# A nanobody against a bleomycin resistance protein

The starting design is a 118-residue nanobody (VHH) with no reliably predicted position on its target, a bleomycin resistance protein from Bacteroidota. All structures and effects on binding described here are computed rather than measured.

Target sequence: MALTKLIPSIFYADLAVGRELFERGLGLALRYEELGGPQPFCILGKDAVEIHLVQNATLAALDRPQIRLETDDIHALFAEVQRAAPGLLHPNGNRVTQKPWGLLEFALLDASQVCVIVQQPA

Starting design: EVQLVESGGGLVQPGGSLRLSCAASDYTVSTLNTGWYRQAPGKGREFVAAIYWGGSTNYADSVKGRFTISRDNSKNTVYLQMNSLRAEDTAVYYCAAGSPSYYGTDYWGQGTQVTVSS

Co-folded model of the target and the binder:
């Protein structure tokens, strides 16, 4: 038997902040939302990637996650981020660079301090 | 402040071996990703090998099977064992280290010369 998919939950005080990062910046599409309940959330996805954004101000005040996403065309993805949401580029990762460990990388950082590192083998 | 010092370079005949060392100060090497790059005269910098903070490794295709990267936490040092050396391996070899997070800086050594020549 196999584990077939990873679907993390990412907590935000304001879901709009997370949607700016994942939907506007990274191009994930809204697949489901439930905003009227006691814990508003939405589900975003693209290709094999799926995440839940969960509104919870208490949990969002704790340490913020850093997530790595691998892509098959980092330059095209970087160009799209630079066009659509340049303010999300992480100040220390605002261009595609080859890192000491050999991967090509750039990064995004949202207002809630959630960090996404985009990587590709060089 | 992190400082990386490479050593172990030198002149070697084709088919020979060398072991490069990258000694770190002011941090524990097991908390960073560490890699080796090389640059031959007139060429761009080329990735050689890396060891991740968790211990997994990655190699450039041109060195797979000949080079081995390893880490000795008790000596705070990362090694590159280079076997079956070829003339094409002649280059200045650079050690580099960085946090997997983008709020830290990457660190580079000053390089050590490896020359493979008859």
């Amino acid at each position: 038997m196999a584990l077939t998919k990873l679907i993390p939950s990412i907590f935000y005080a304001d879901l709009a902040v997370g949607r700016e990062l994942f939907e506007r910046g990274l191009g994930l599409a809204l697949r489901y939302e439930e905003l009227g309940g006691p814990q508003p959330f939405c589900i975003l996805g693209k290709d094999a990637v799926e995440i839940h954004l969960v509104q919870n101000a208490t949990l969002a005040a704790l340490d913020r996650p850093q997530i790595r996403l691998e892509t098959d065309d980092i330059h095209a993805l970087f160009a799209e981020v630079q066009r659509a949401a340049p303010g999300l580029l992480h100040p220390n990762g605002n261009r595609v660079t080859q890192k000491p460990w050999g991967l090509l990388e750039f990064a995004l950082l949202d207002a809630s301090q959630v960090c996404v590192i985009v990587q590709q083998p060089a | 402040e992190v400082q990386l010092v490479e050593s172990g370079g030198g002149l070697v005949q084709p088919g020979g071996s060398l072991r490069l060392s990258c000694a770190a100060s002011d941090y524990t090497v097991s908390t960073l990703n560490t890699g080796w790059y090389r640059q031959a005269p007139g060429k761009g910098r080329e990735f050689v090998a890396a060891i991740y903070w968790g211990g997994s490794t990655n190699y450039a295709d041109s060195v797979k099977g000949r080079f081995t990267i390893s880490r000795d936490n008790s000596k705070n040092t990362v090694y590159l064992q280079m076997n079956s050396l070829r003339a094409e391996d002649t280059a200045v070899y650079y050690c580099a280290a960085g946090s997997p997070s983008y709020y830290g800086t990457d660190y580079w050594g000053q390089g050590t010369q490896v020359t493979v020549s008859s």

Residues are numbered sequentially along each chain, not by an antibody scheme. Each candidate makes one swap in the running best, which at first is the starting design.

## The CDR3 and CDR1 loops

The first candidate swaps binder aspartate 106 to glutamine, removing a negative charge from CDR3. Without a settled pose, the aspartate has no known partner. Glutamine 106 vs. the running best: predicted weaker. The placement stays uncertain, so no contact explains the loss, and Asp106 is kept.

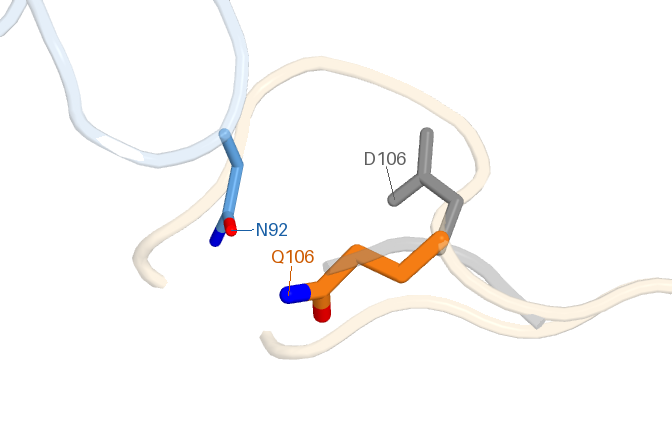
Aspartate 106 to glutamine, with the old binder laid onto the new pose, the old side chain in gray, the new one in orange and target Asn92 in blue. Dashes in these pictures mark polar contacts in a single prediction; the text goes by what most predictions agree on, which may be fewer bonds.

Binder glycine 98 to isoleucine puts a branched side chain at a CDR3 position that has none. It would seem that this swap leaves predicted affinity for the target lower. No dependable pose emerges. The loop may need glycine's backbone freedom, though that is only a guess from general chemistry.

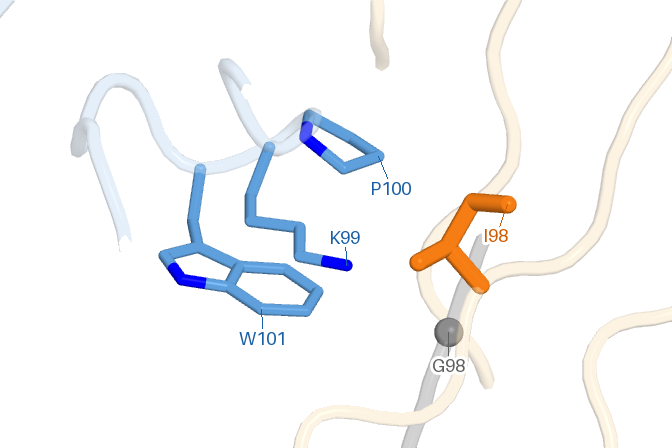
Glycine 98 to isoleucine, with target Lys99, Pro100 and Trp101.

Binder serine 101 to histidine trades a small CDR3 hydroxyl, its contacts also unknown, for an imidazole ring. In the event of this swap, modelled affinity will probably decrease. The nanobody again finds no clear position, and the cause stays open.

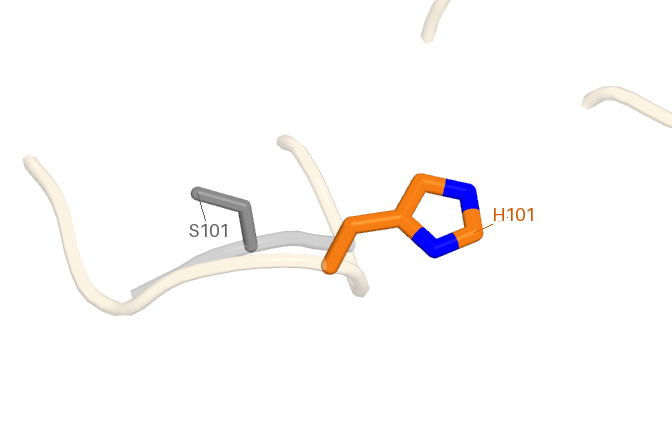
Serine 101 to histidine, with the old binder laid onto the new pose and no target residue near enough to draw.

In CDR1, binder threonine 34 to isoleucine keeps a branched side chain and removes its hydroxyl. Isoleucine 34 vs. the running best: weaker, as computed. There are no trustworthy contacts to compare before or after.

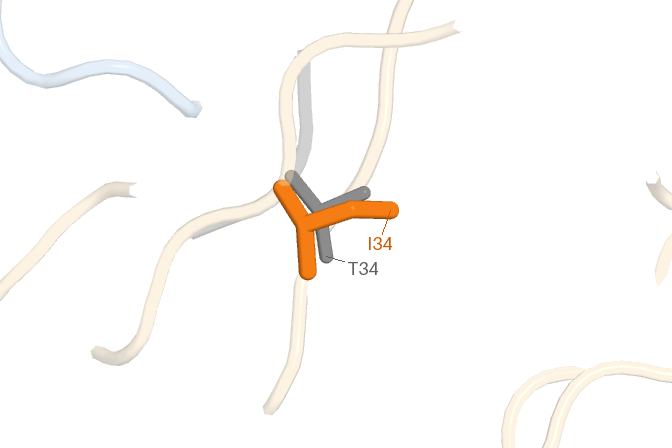
Threonine 34 to isoleucine, with no target residue close enough to show.

Binder tyrosine 102 to leucine replaces a CDR3 aromatic ring with a smaller aliphatic group. It would seem that leucine leaves expected affinity lower. Neither version docks convincingly, so the loss cannot be tied to a target residue.

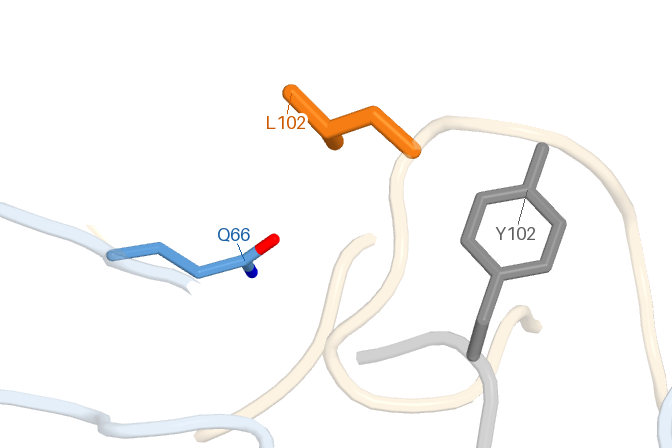
Tyrosine 102 to leucine, with the old binder laid onto the new pose and target Gln66 drawn.

Binder asparagine 33 to tyrosine exchanges a small CDR1 amide of unknown contacts for a large ring. With this swap, affinity is predicted to decrease. The pose remains unresolved and offers no reason. The starting design is still the running best.

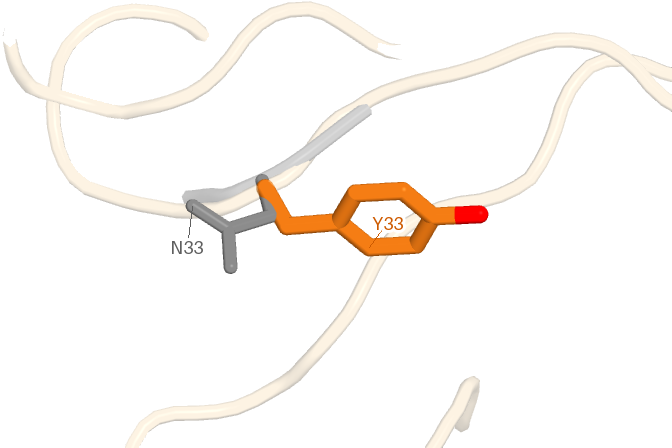
Asparagine 33 to tyrosine, with the old binder laid onto the new pose and no target residue in drawing range.

## The middle of CDR3

Binder tyrosine 103 to glutamine replaces a bulky ring, which has no assignable partner, with a flexible polar side chain. Glutamine 103 vs. the running best: predicted far stronger.

The nanobody now takes a definite position, yet its Gln103 only grazes target Asn92. So light a contact hardly explains the gain. One possibility is that the tyrosine obstructs a loop shape that fits the target. Gln103 is carried forward.

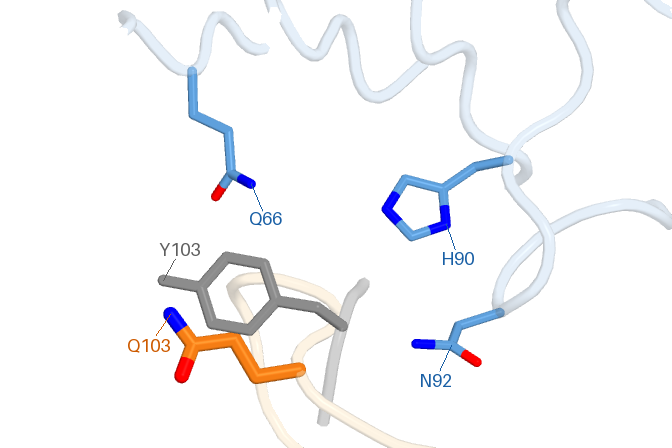
Tyrosine 103 to glutamine, with target Gln66, His90 and Asn92.

The next candidate swaps binder proline 100 to tryptophan. The proline rests against target Trp101 and makes a backbone hydrogen bond to target Arg68. It would seem that tryptophan leaves modelled affinity higher.

Binder Trp100 keeps both interactions and also lies against target Arg68. A broad indole ring suits arginine's flat, positively charged end, which may account for the gain. Nearby, binder Tyr102 trades packing against target Lys99 for packing against target Glu105. The running best now carries Trp100 and Gln103.

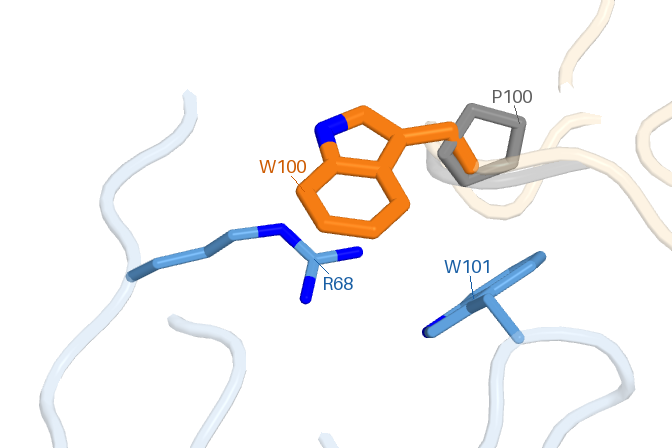
Proline 100 to tryptophan, with target Arg68 and Trp101.

Binder tyrosine 102 to glycine removes a side chain that now nestles among target Asn92, Gly93, Glu105, Ala107 and Ile117. The tyrosine also hydrogen-bonds to target Glu105 and, through its backbone, to target Asn92. In the event of this swap, computed affinity will probably fall sharply.

The defined pose disappears. The ring likely anchors CDR3 on this patch, and glycine may also loosen the loop. Tyr102 stays.

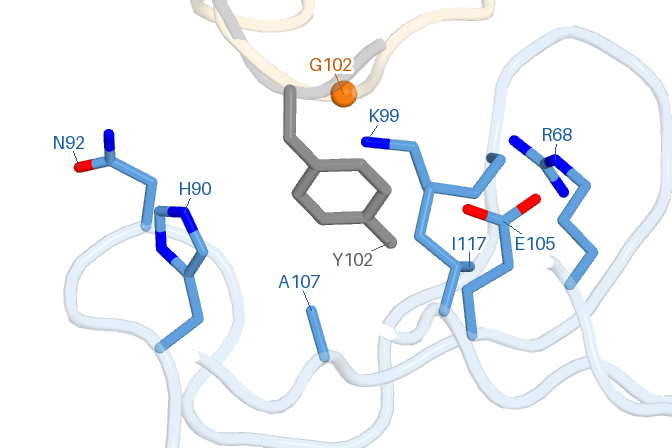
Tyrosine 102 to glycine, with target residues including Asn92, Glu105, Ala107 and Ile117.

Binder tyrosine 102 to glutamine offers the same patch an amide that can still form hydrogen bonds. Glutamine 102 vs. the running best: predicted far weaker.

Gln102 holds no lasting contact with the target. Binder Trp100 picks up target Leu103, and binder Gln103 settles against target His90 and Asn92, but these additions apparently cannot replace the ring's packing.

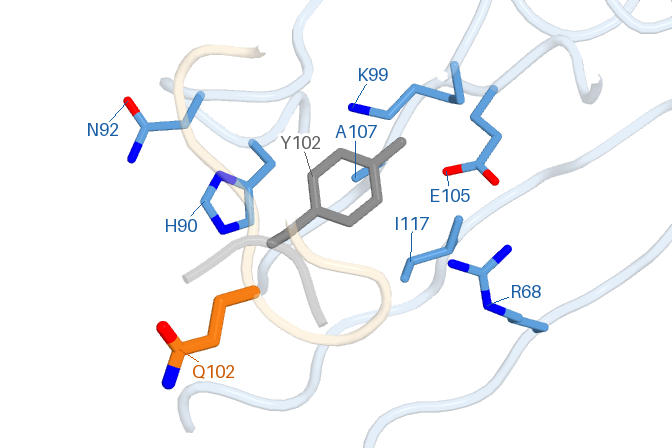
Tyrosine 102 to glutamine, with target residues including His90, Asn92 and Glu105.

## CDR3 from base to middle

Binder alanine 96 to phenylalanine enlarges a residue at the base of CDR3, where the methyl group touches target Pro100. It would seem that phenylalanine leaves predicted affinity much lower.

The nanobody can no longer be placed with confidence. Aromatic rings often stack well on proline, but this spot probably lacks the room. Ala96 stays.

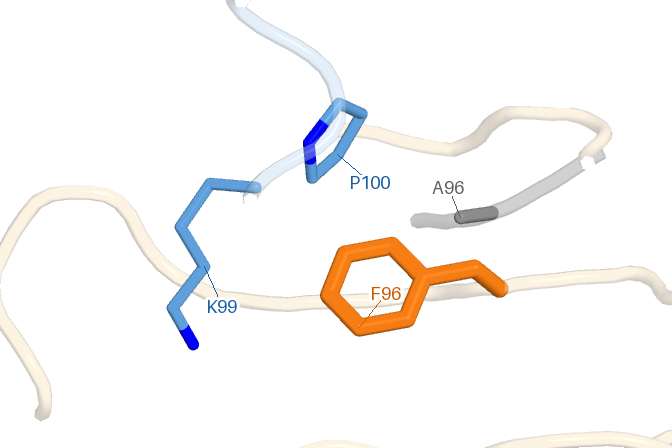
Alanine 96 to phenylalanine, with target Lys99 and Pro100.

Binder tryptophan 100 to glycine takes away the indole that lies against target Arg68 and Trp101. In the event of this swap, affinity is expected to decrease.

The backbone hydrogen bond to target Arg68 survives, and binder Tyr102 regains target Lys99, but position 100 no longer packs against anything. This suggests that the side chain adds something beyond the backbone bond.

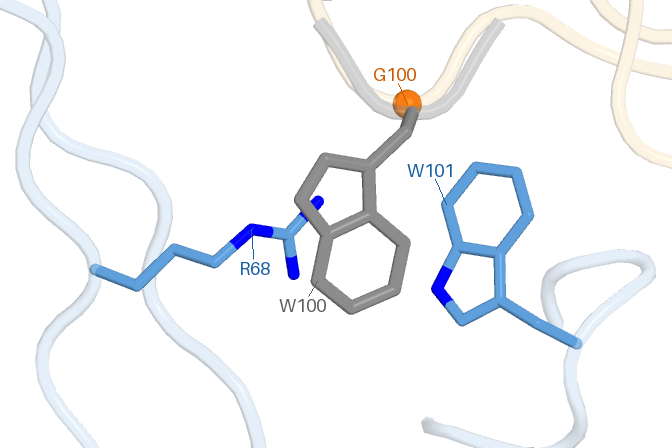
Tryptophan 100 to glycine, with target Arg68 and Trp101.

Binder tryptophan 100 to serine sets a small polar group beside the same two target residues. Serine 100 vs. the running best: weaker in the prediction.

Ser100 keeps the backbone bond and touches target Trp101, but it loses the packing on target Arg68. Binder Tyr102 also stops packing against target Glu105. Proline, glycine and serine all lack tryptophan's packing on the arginine, a plausible shared reason why they trail it.

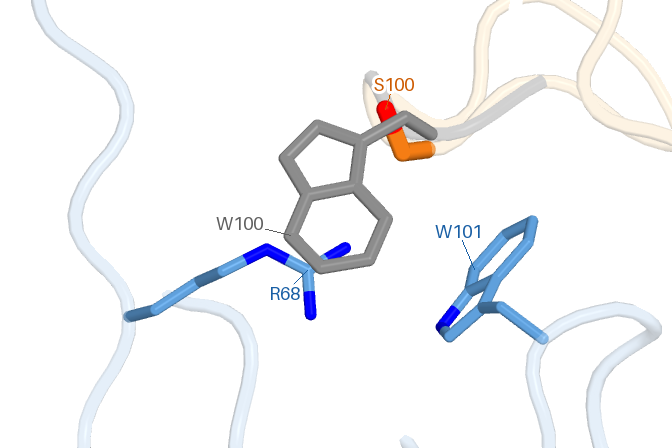
Tryptophan 100 to serine, with target Arg68 and Trp101.

Binder tyrosine 102 to arginine places a positive charge where the tyrosine hydrogen-bonds to negatively charged target Glu105. It would seem that arginine leaves computed affinity far lower.

No reliable pose remains, so there is no evidence of a salt bridge. The patch includes nonpolar target Ala107 and Ile117, and it may need the ring's shape more than a complementary charge.

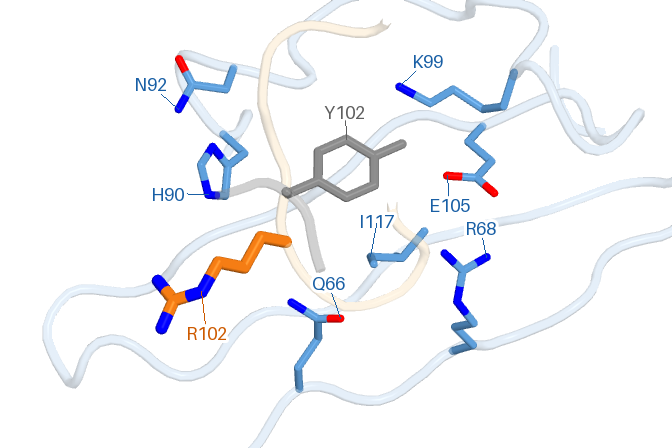
Tyrosine 102 to arginine, with target residues including Arg68, Asn92, Lys99, Glu105 and Ile117.

Binder tryptophan 100 to aspartate puts a negative charge where the indole meets target Arg68 and Trp101. With this swap, modelled affinity will probably drop steeply.

Asp100 makes backbone hydrogen bonds to target Gln66 and Arg68 and still touches target Trp101, but forms no salt bridge. Binder Ser101 loses its backbone bond to target Gln66, and binder Tyr102 loses its packing on target Glu105. This wider disturbance, perhaps with the cost of stripping water from a carboxylate, could explain why aspartate fares worse than glycine or serine.

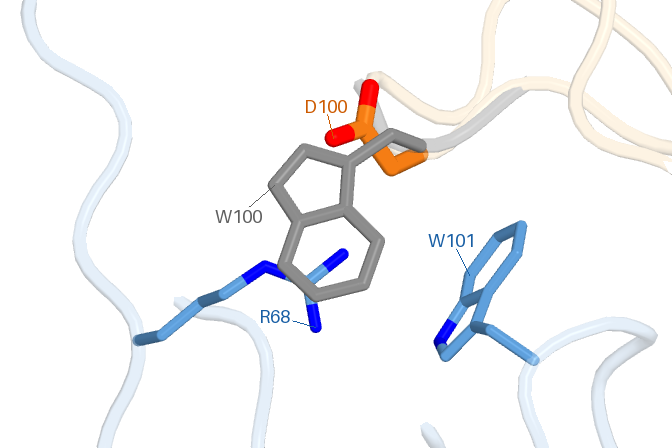
Tryptophan 100 to aspartate, with target Arg68 and Trp101.

Binder tyrosine 102 to glutamate brings an acid to the ring's site beside target Asn92 and Glu105. Glutamate 102 vs. the running best: predicted much weaker.

Glu102 finds no stable partner, although binder Gln103 gains contact with target His90, Asn92 and Ala107. Repulsion from target Glu105 may contribute, but neutral glutamine also loses heavily, so the missing ring is the simpler explanation.

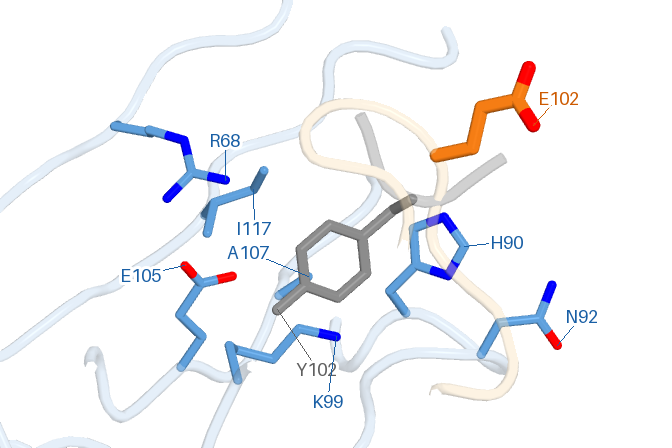
Tyrosine 102 to glutamate, with target residues including His90, Asn92, Glu105 and Ala107.

Binder tyrosine 102 to valine substitutes a short hydrophobic group for the ring that reaches target Glu105, Ala107 and Ile117. It would seem that valine leaves expected affinity far lower.

Val102 touches only target His90 and Asn92, and the backbone bond from binder Ser101 to target Gln66 is lost. Hydrophobic character appears insufficient without tyrosine's reach and hydrogen bonding.

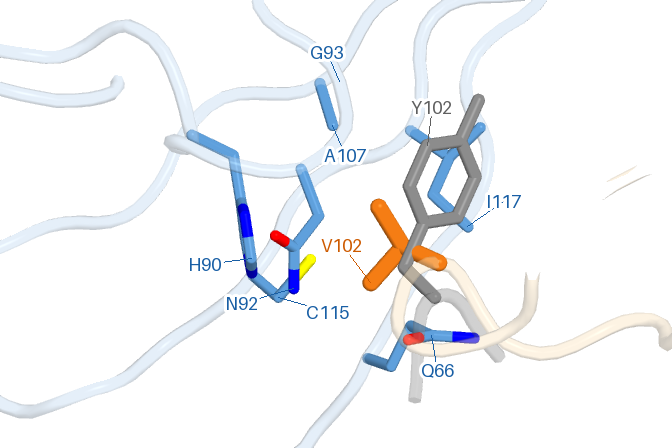
Tyrosine 102 to valine, with target residues including Gln66, His90, Asn92, Ala107 and Ile117.

Binder alanine 96 to tryptophan replaces the methyl group against target Pro100 with the largest side chain. In the event of this swap, affinity is predicted to decrease greatly.

As with phenylalanine, the pose becomes uncertain, which again points to crowding at the base of the loop. The running best is unchanged.

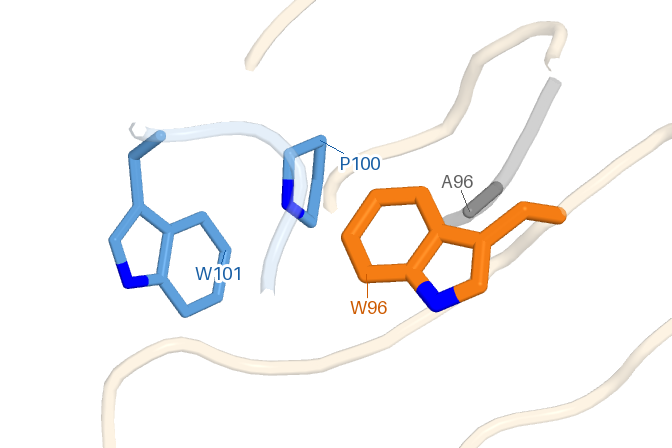
Alanine 96 to tryptophan, with target Pro100 and Trp101.

## The whole interface

The best design overall carries two swaps, tyrosine 103 to glutamine and proline 100 to tryptophan. Its predicted binding is far stronger than the starting design's, though confidence in the modelled interface is only moderate.

Final design: EVQLVESGGGLVQPGGSLRLSCAASDYTVSTLNTGWYRQAPGKGREFVAAIYWGGSTNYADSVKGRFTISRDNSKNTVYLQMNSLRAEDTAVYYCAAGSWSYQGTDYWGQGTQVTVSS

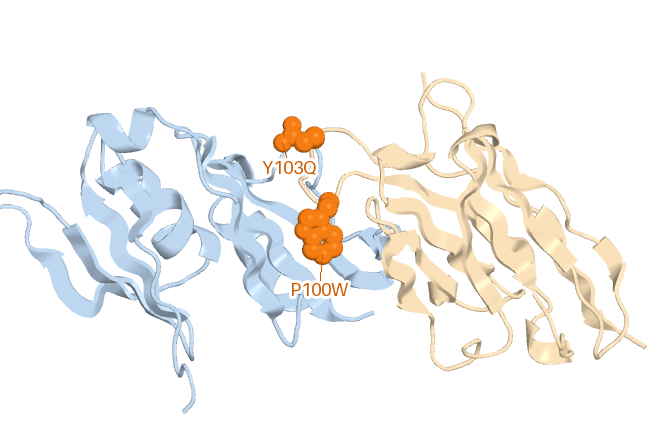
The final complex, with the target in pale blue, the binder in pale orange and the changed side chains, Trp100 and Gln103, as orange spheres.

The predictions favor two aromatic side chains in the binder's CDR3. Tyr102 spans target Asn92, Gly93, Ala107 and Ile117 while hydrogen-bonding to target Glu105, and Trp100 covers target Arg68 and Trp101. Backbone hydrogen bonds from binder positions 100, 101 and 102 fasten the loop to target Arg68, Gln66 and Asn92, respectively. At binder position 103, glutamine is strongly preferred to tyrosine despite making little contact.

A second patch holds the target's stretch from Gln98 to Gly102. Binder Asn33, Phe47, Ala50 and Tyr52 surround target Trp101, binder Tyr37 and Ala96 meet target Pro100, and binder Arg45 makes a backbone hydrogen bond to target Gln98. Binder Asp106 forms a salt bridge with target Lys99, which suggests keeping an acid there. Most of these positions are untested, and the swaps at 33 and 106 come from a design without a settled pose.

The predictions argue against bulky rings at binder position 96, against small or acidic residues at 100, and against giving up tyrosine at 102. They also favor keeping a well-fitted aromatic ring over swapping it for a charge that merely complements a nearby target residue.